Student: The target is 4-carboxymuconolactone decarboxylase, and the site is a histidine-lined pocket among its strands, together with the neighboring loops.

Target sequence: MNNNNNENEVKNGLFPIGDENLAFQKYFTGLTFHNSLVKDSNVNVTVSNVSFKPGSRNNWHIHHNGYQILLVTGGEGWYQEEGKKARLLHPGDVVITLDGVKHWHGATKDSWFSHIAITAGTPIWEEPVSDADYDQLSTEDVNND

Starting binder sequence: MILNLPLEDPEAARKTLEEVVKELTPPKGMTEEEFLEYMFNVVMEEPDDIEALKKFFKKFAIEVKLKVDEKGRPYLKLKINYPF

Predicted starting complex, target first:
Amino acid sequence: MNNNNNENEVKNGLFPIGDENLAFQKYFTGLTFHNSLVKDSNVNVTVSNVSFKPGSRNNWHIHHNGYQILLVTGGEGWYQEEGKKARLLHPGDVVITLDGVKHWHGATKDSWFSHIAITAGTPIWEEPVSDADYDQLSTEDVNND
Amino acid sequence: MILNLPLEDPEAARKTLEEVVKELTPPKGMTEEEFLEYMFNVVMEEPDDIEALKKFFKKFAIEVKLKVDEKGRPYLKLKINYPF
Repeated sequence: MNNNNNENEVKNGLFPIGDENLAFQKYFTGLTFHNSLVKDSNVNVTVSNVSFKPGSRNNWHIHHNGYQILLVTGGEGWYQEEGKKARLLHPGDVVITLDGVKHWHGATKDSWFSHIAITAGTPIWEEPVSDADYDQLSTEDVNND
Repeated sequence: MILNLPLEDPEAARKTLEEVVKELTPPKGMTEEEFLEYMFNVVMEEPDDIEALKKFFKKFAIEVKLKVDEKGRPYLKLKINYPF
């Protein structure tokens, strides 16, 4: 068992991990899991438990006429807005992405990552986060800042 | 995203499903056009079997409700639960 990858913390979290996200795979690098927590079409936000295998991440994207709130629940992940340094995330962290802000998030290279997502609006998907750009991220450099 | 799929208008139903298919990765071995036809046939074969439709659309993170409009016409309310 690899204690530094946080697999058990993410898989055995408070909310079930759900199914593999195959339906939206074209917008993600690597494998992720998704569990919709609010199943009422009168509620016009999505509330989901989202989990990323190590190295997995979504494409750059924007929430059009909306926002996204991430409540980190497990593991270790990256969040980055266009033009800014990537931010390292751990359980208890909260991220708020406002309308029109181009961003991405996902697991670090060596850890599973999970969060609750509260999302309004419609996503505009952009380019993948390349392996080249992703591999330049360092948890050691961010922690020393 | 919330979309309304009118069950009594096959052309409008197909157009709604085109929007849905654009948001999804086609199943392995299917083109986008094949995927659209597959979904259309599933929906239109038994449109009032809501439990079967819920099970089918759950695979794509889509919540489905059968609704009736002001004129008594049936439609499906589809909610795409984006997985991010």

How are the variants judged?

Tutor: Every structure and binding outcome here is a computational prediction, with nothing measured. Each trial mutates the best binder so far, the template, and is compared with it.

Student: What do K79H and I80G do together?

Tutor: They are predicted to weaken binding. In the binder's third strand, Lys79 hydrogen-bonds to the backbone of target Val43 and Val45, and Ile80 rests against target Phe24. Histidine may lack the reach and glycine the bulk, but the variant cannot be placed reliably.

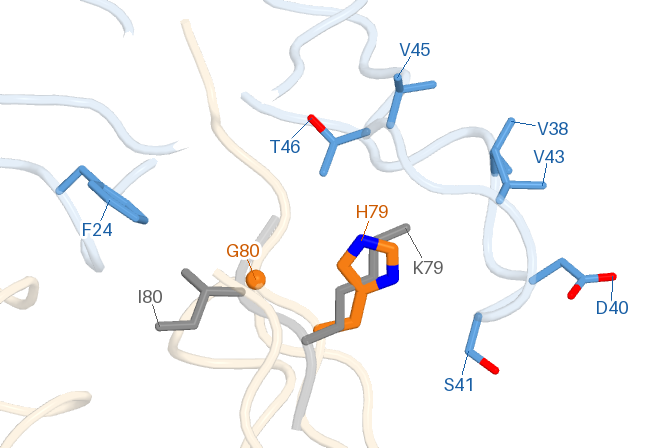
K79H and I80G near target Phe24, Val43 and Val45, with old side chains gray, new ones orange and target residues blue. The close-ups each come from a single predicted structure, whose polar contacts are dashed; the text follows the consensus of the predictions, so the two can differ.

Student: And Y82A?

Tutor: Predicted binding is reduced. Tyr82, in the binder's tail, lies against target Phe24 and Pro123. Alanine probably leaves that space underfilled, though its modelled position is uncertain.

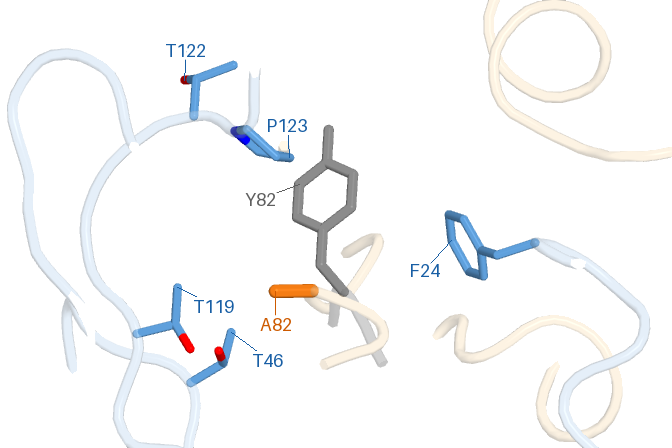
Y82A near target Phe24 and Pro123.

Student: What about T25Q with K77L?

Tutor: The pair is predicted to be tolerated, without gain, so the template stays. Glutamine keeps the binder loop's backbone bond to target Ala23 but loses threonine's side-chain bonds to the backbone of target Ala23, Gln25 and Lys26. Binder residue 77 only grazes target Ser41 either way.

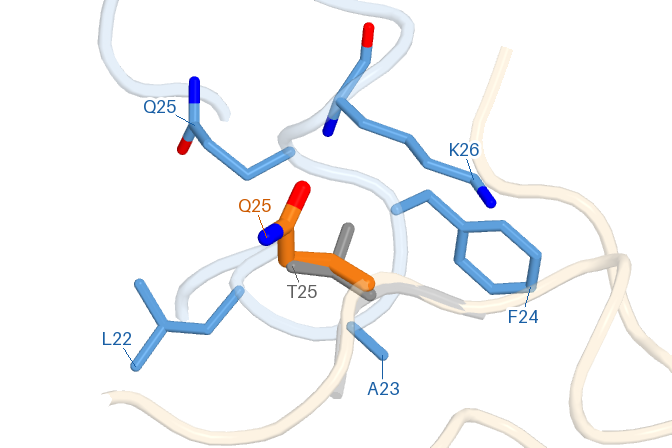
T25Q beside target Ala23, Gln25 and Lys26.

Student: How does E63Y fare?

Tutor: Predicted binding is essentially unchanged. On the binder's second strand, tyrosine still touches target Lys39 and Ser41 but gives up glutamate's hydrogen bonds to that loop's backbone, suggesting they are dispensable.

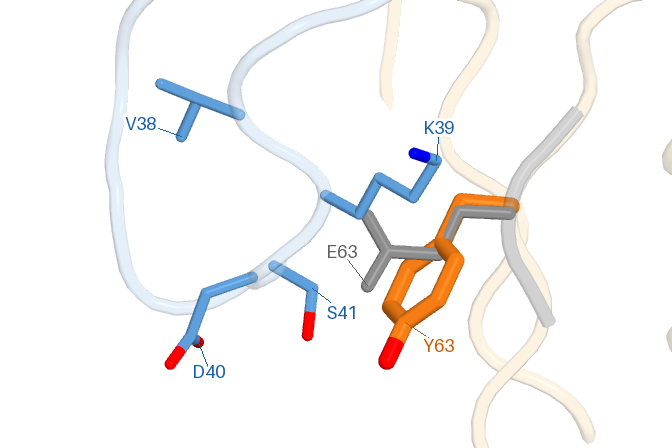
E63Y beside target Lys39, Asp40 and Ser41.

Student: And E63S with Y82L?

Tutor: This is predicted to strengthen binding greatly, and it becomes the template. Binder Ser63 hydrogen-bonds to the backbone of target Lys39. Binder Leu82 trades target Phe24 for Thr46, keeps Pro123, and bonds through its backbone to target His34 and Ser48. Elsewhere, binder Glu23 reaches target Trp125, and binder Glu32 pairs with target Lys26. Smaller side chains may let the binder settle closer, but neither mutation can be credited alone.

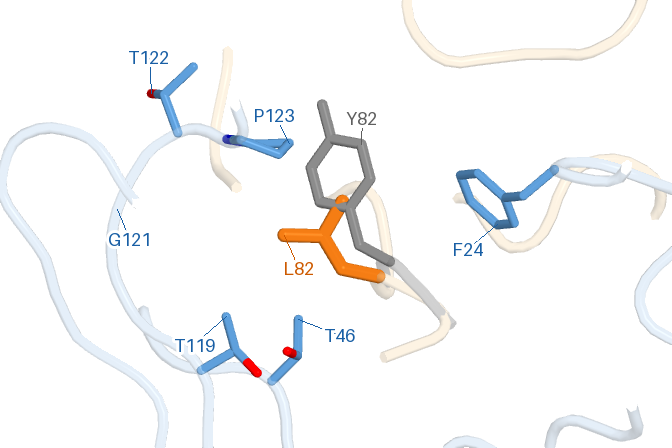
Y82L among target Phe24, Thr46 and Pro123.

Student: What does E23K do?

Tutor: It is neutral in the calculation and is not kept. This residue in the binder's first helix loses target Pro123 and Trp125, while its backbone bonds to target Tyr27, perhaps compensating. Binder Glu32 also loses its salt bridge.

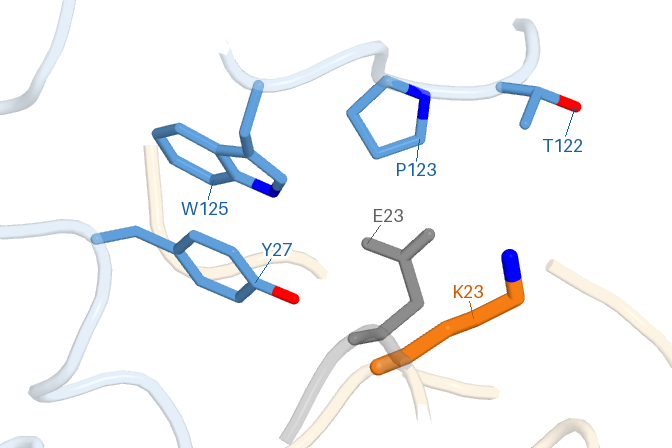
E23K near target Tyr27, Pro123 and Trp125.

Student: What about E32K with A61G?

Tutor: They are predicted to be very damaging, and no trustworthy bound arrangement emerges. Lysine on the binder's second helix may repel target Lys26, while glycine removes a loop methyl group that touches target Phe24. The previous trial sheds the salt bridge harmlessly, so that loss alone seems insufficient.

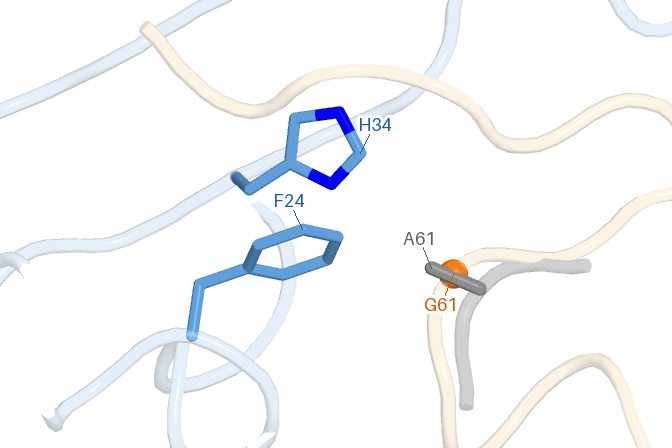
A61G near target Phe24 and His34.

Student: And E23I?

Tutor: It is expected to enhance affinity and is carried forward. Binder Ile23 makes the same backbone bond to target Tyr27 as lysine does, but also leans on target Phe24. Covering that ring with a branched hydrophobic group plausibly makes the difference, even with binder Glu32 again unpaired.

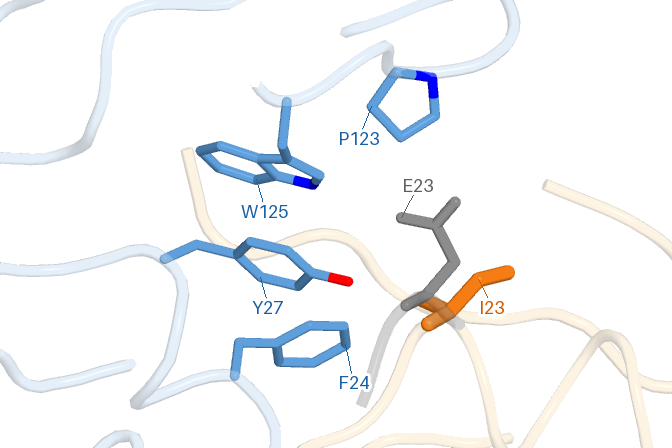
E23I near target Phe24 and Tyr27.

Student: What happens with F84Y?

Tutor: Predicted binding is sharply reduced. The binder's terminal Phe84 occupies the pocket formed by target His61, His63, Gln68, Thr119, Pro123 and Trp125. Tyrosine keeps those neighbors and hydrogen-bonds to His63, but its backbone bond moves from target His115 to Gln68. Accommodating the hydroxyl may cost more than its bond repays.

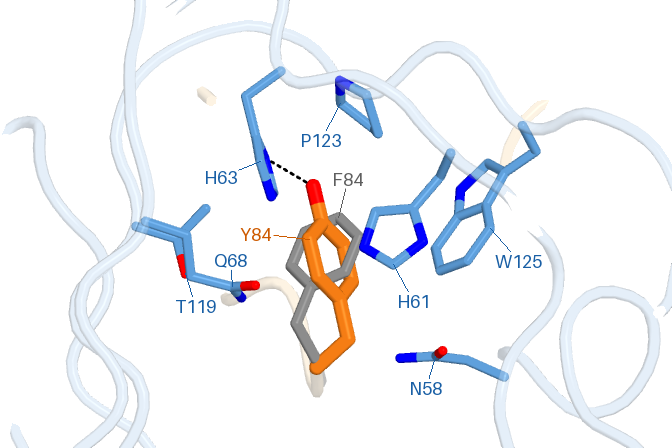
F84Y among target His61, His63, Gln68 and Trp125.

Student: How about I2L with T25I?

Tutor: The calculation strongly disfavors them and cannot settle on a placement. Ile2, in the binder's first strand, touches target Asn44, and isoleucine at 25 lacks threonine's hydroxyl. Since glutamine is tolerated there, a nonpolar group facing the target's backbone may be the trouble, though I2L could contribute.

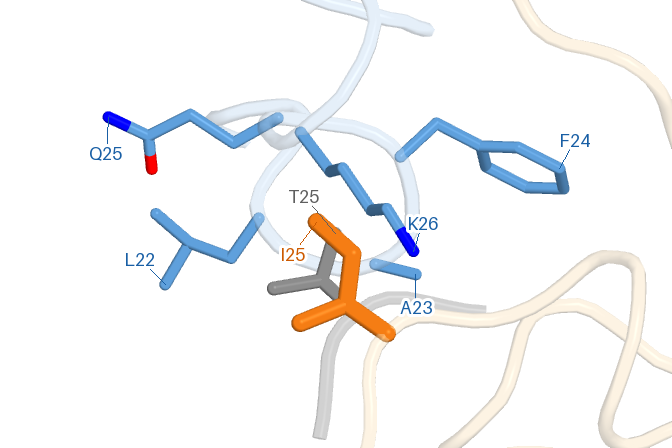
T25I beside target Ala23, Gln25 and Lys26.

Student: And F84N?

Tutor: It is expected to reduce affinity greatly. Asparagine hydrogen-bonds to target His61 and still touches Trp125, but most of the ring's packing disappears. A polar bond apparently cannot replace a filled pocket.

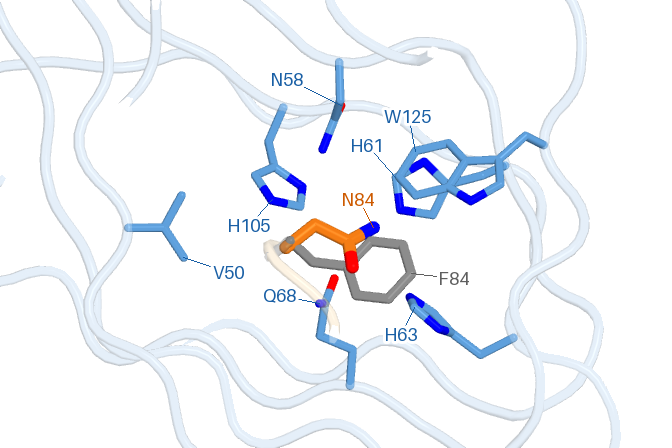
F84N among target His61, Gln68 and Trp125.

Student: What do A61L and S63Y do?

Tutor: They are predicted to weaken binding markedly. Binder Leu61 presses on target Phe24 and His34, while binder Tyr63 reaches target Ser36 but loses the bond to Lys39. Binder Ile23 and Ile80 both come away from target Phe24, so the added bulk may displace better contacts.

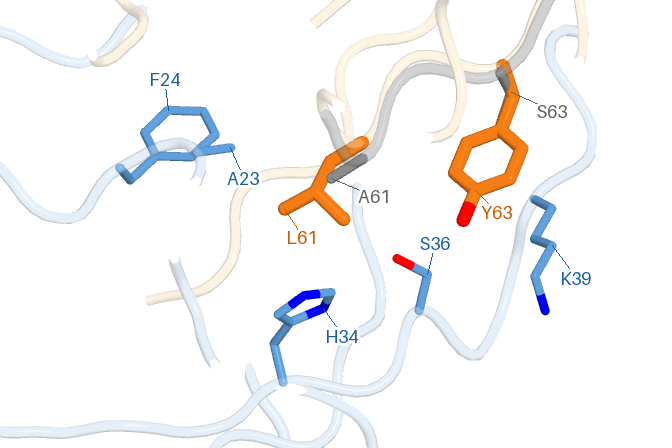
A61L and S63Y near target Phe24, His34, Ser36 and Lys39.

Student: And K77N with N81T?

Tutor: Predicted binding is much reduced. In this template, binder Lys77 hydrogen-bonds to target Ser41 and Asn42, which the shorter asparagine seems unable to reach. Binder residue 81 touches target Ser36 either way. That points toward K77N without isolating it.

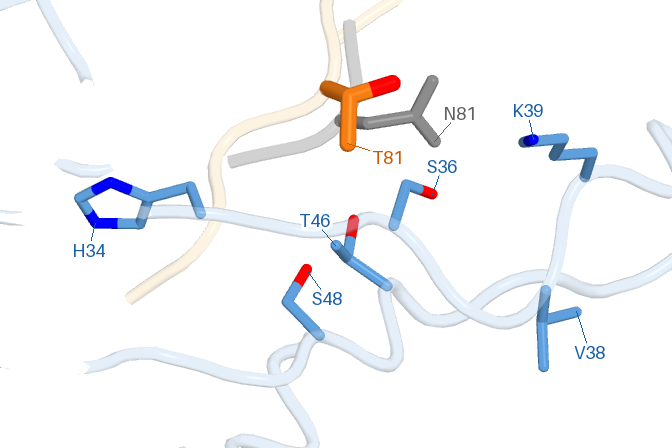
N81T near target His34 and Ser36.

Student: What about K58D?

Tutor: It is predicted to be advantageous and joins the template. Lysine on the binder's third helix has no lasting target partner, whereas aspartate forms a salt bridge with target Lys39. The reversal likely turns repulsion into attraction.

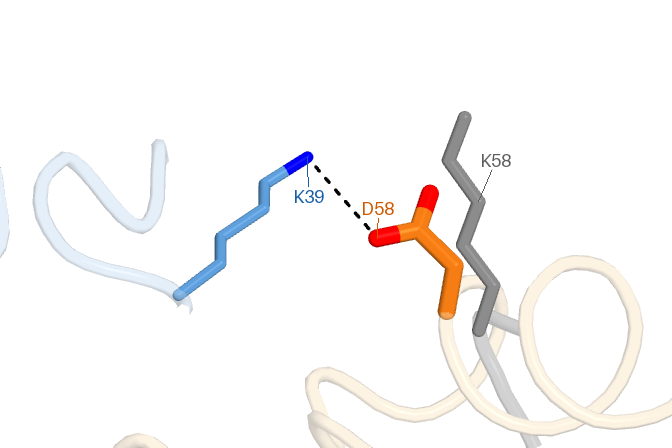
K58D opposite target Lys39.

Student: How does L24F fare?

Tutor: It is disfavored by the calculation. This binder loop residue keeps its contacts with target Ala23, Phe24 and Lys26, but binder Ala61 parts from target Phe24. The contacts offer little further explanation.

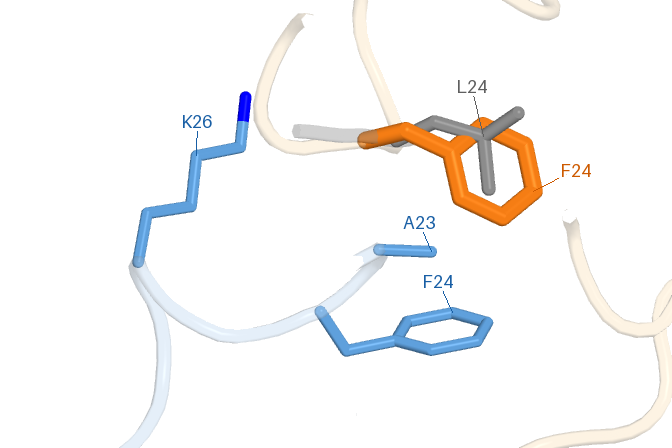
L24F beside target Ala23, Phe24 and Lys26.

Student: And S63W with P83L?

Tutor: They are predicted to be severely damaging. Binder Pro83 nestles among target Asn21, Phe24, Phe28 and His34, and leucine there loses Phe28. Tryptophan drops serine's bond to target Lys39, and binder Lys65 loses a salt bridge to target Asp40. A looser tail, crowding at 63, or both could be responsible.

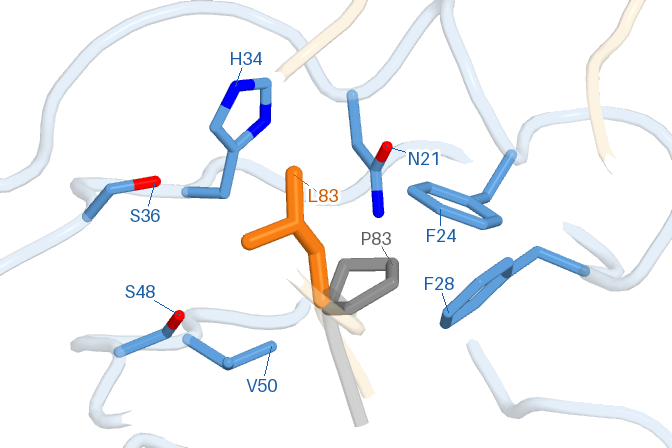
P83L among target Asn21, Phe24, Phe28 and His34.

Student: What does M1R do?

Tutor: It is expected to reduce affinity. The binder's first residue merely brushes target Thr46, and arginine finds no stable partner, so the contacts leave this unexplained.

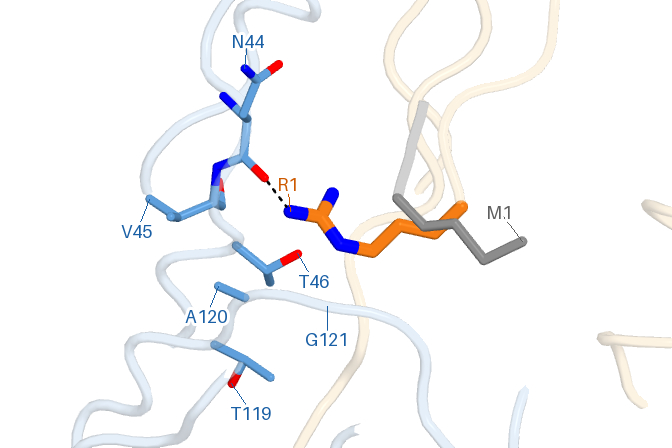
M1R near target Asn44 and Thr46.

Student: How about N81Y with L82M?

Tutor: The calculation disfavors the pair. Binder Tyr81 meets target Lys39 and Thr46, and binder Met82 spreads across target Phe24, Tyr27, Pro123 and Trp125. However, the tail's backbone bonds to target His34 and Ser48 vanish, suggesting that its alignment matters more than extra packing.

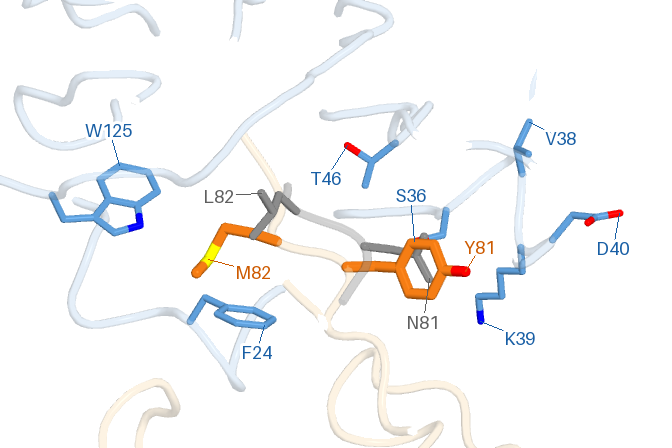
N81Y and L82M near target Phe24, Lys39, Thr46 and Trp125.

Student: And I2N with K67Y?

Tutor: Predicted binding is about the same, and the template stays. Before and after, both binder strand positions only skim the target loop around Ser41 and Asn42, which may explain the indifference.

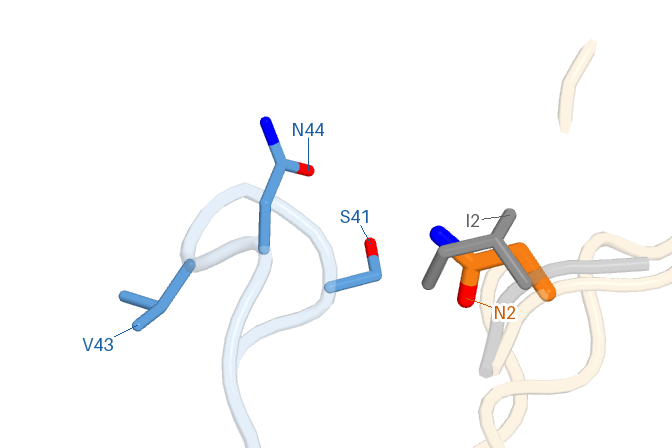
I2N near target Ser41 and Asn44.

Student: Which design ranks best overall?

Tutor: The one carrying E23I, K58D, E63S and Y82L. Its predicted binding is greatly improved over the start, and its interface is modelled with confidence.

Its sequence: MILNLPLEDPEAARKTLEEVVKILTPPKGMTEEEFLEYMFNVVMEEPDDIEALKKFFDKFAISVKLKVDEKGRPYLKLKINLPF

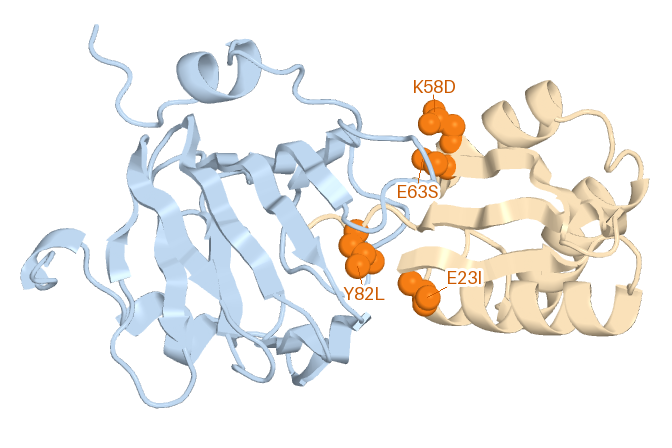
The final complex, with the target pale blue, the binder pale orange and the side chains of E23I, K58D, E63S and Y82L as orange spheres.

Student: So what does this target want from a binder?

Tutor: The predictions favor a closely fitted binder tail: Phe84 filling the histidine-lined pocket, Pro83 against aromatic rings, and a medium-sized hydrophobic Leu82, with the backbone bonded to target His34 and Ser48. They favor surrounding target Phe24 with the binder's aliphatic Ile23, Leu24, Ala61 and Ile80, with a polar residue at 25. Along the target's loop from Lys39 to Val45, they favor a binder with an acid at 58, a small serine at 63, and long lysines at 77 and 79.

They disfavor polar replacements at binder position 84, alanine at 82, phenylalanine at 24 and arginine at 1. Paired mutations also caution, less directly, against crowding 61 and 63 together or gaining packing at the expense of the tail's backbone bonds.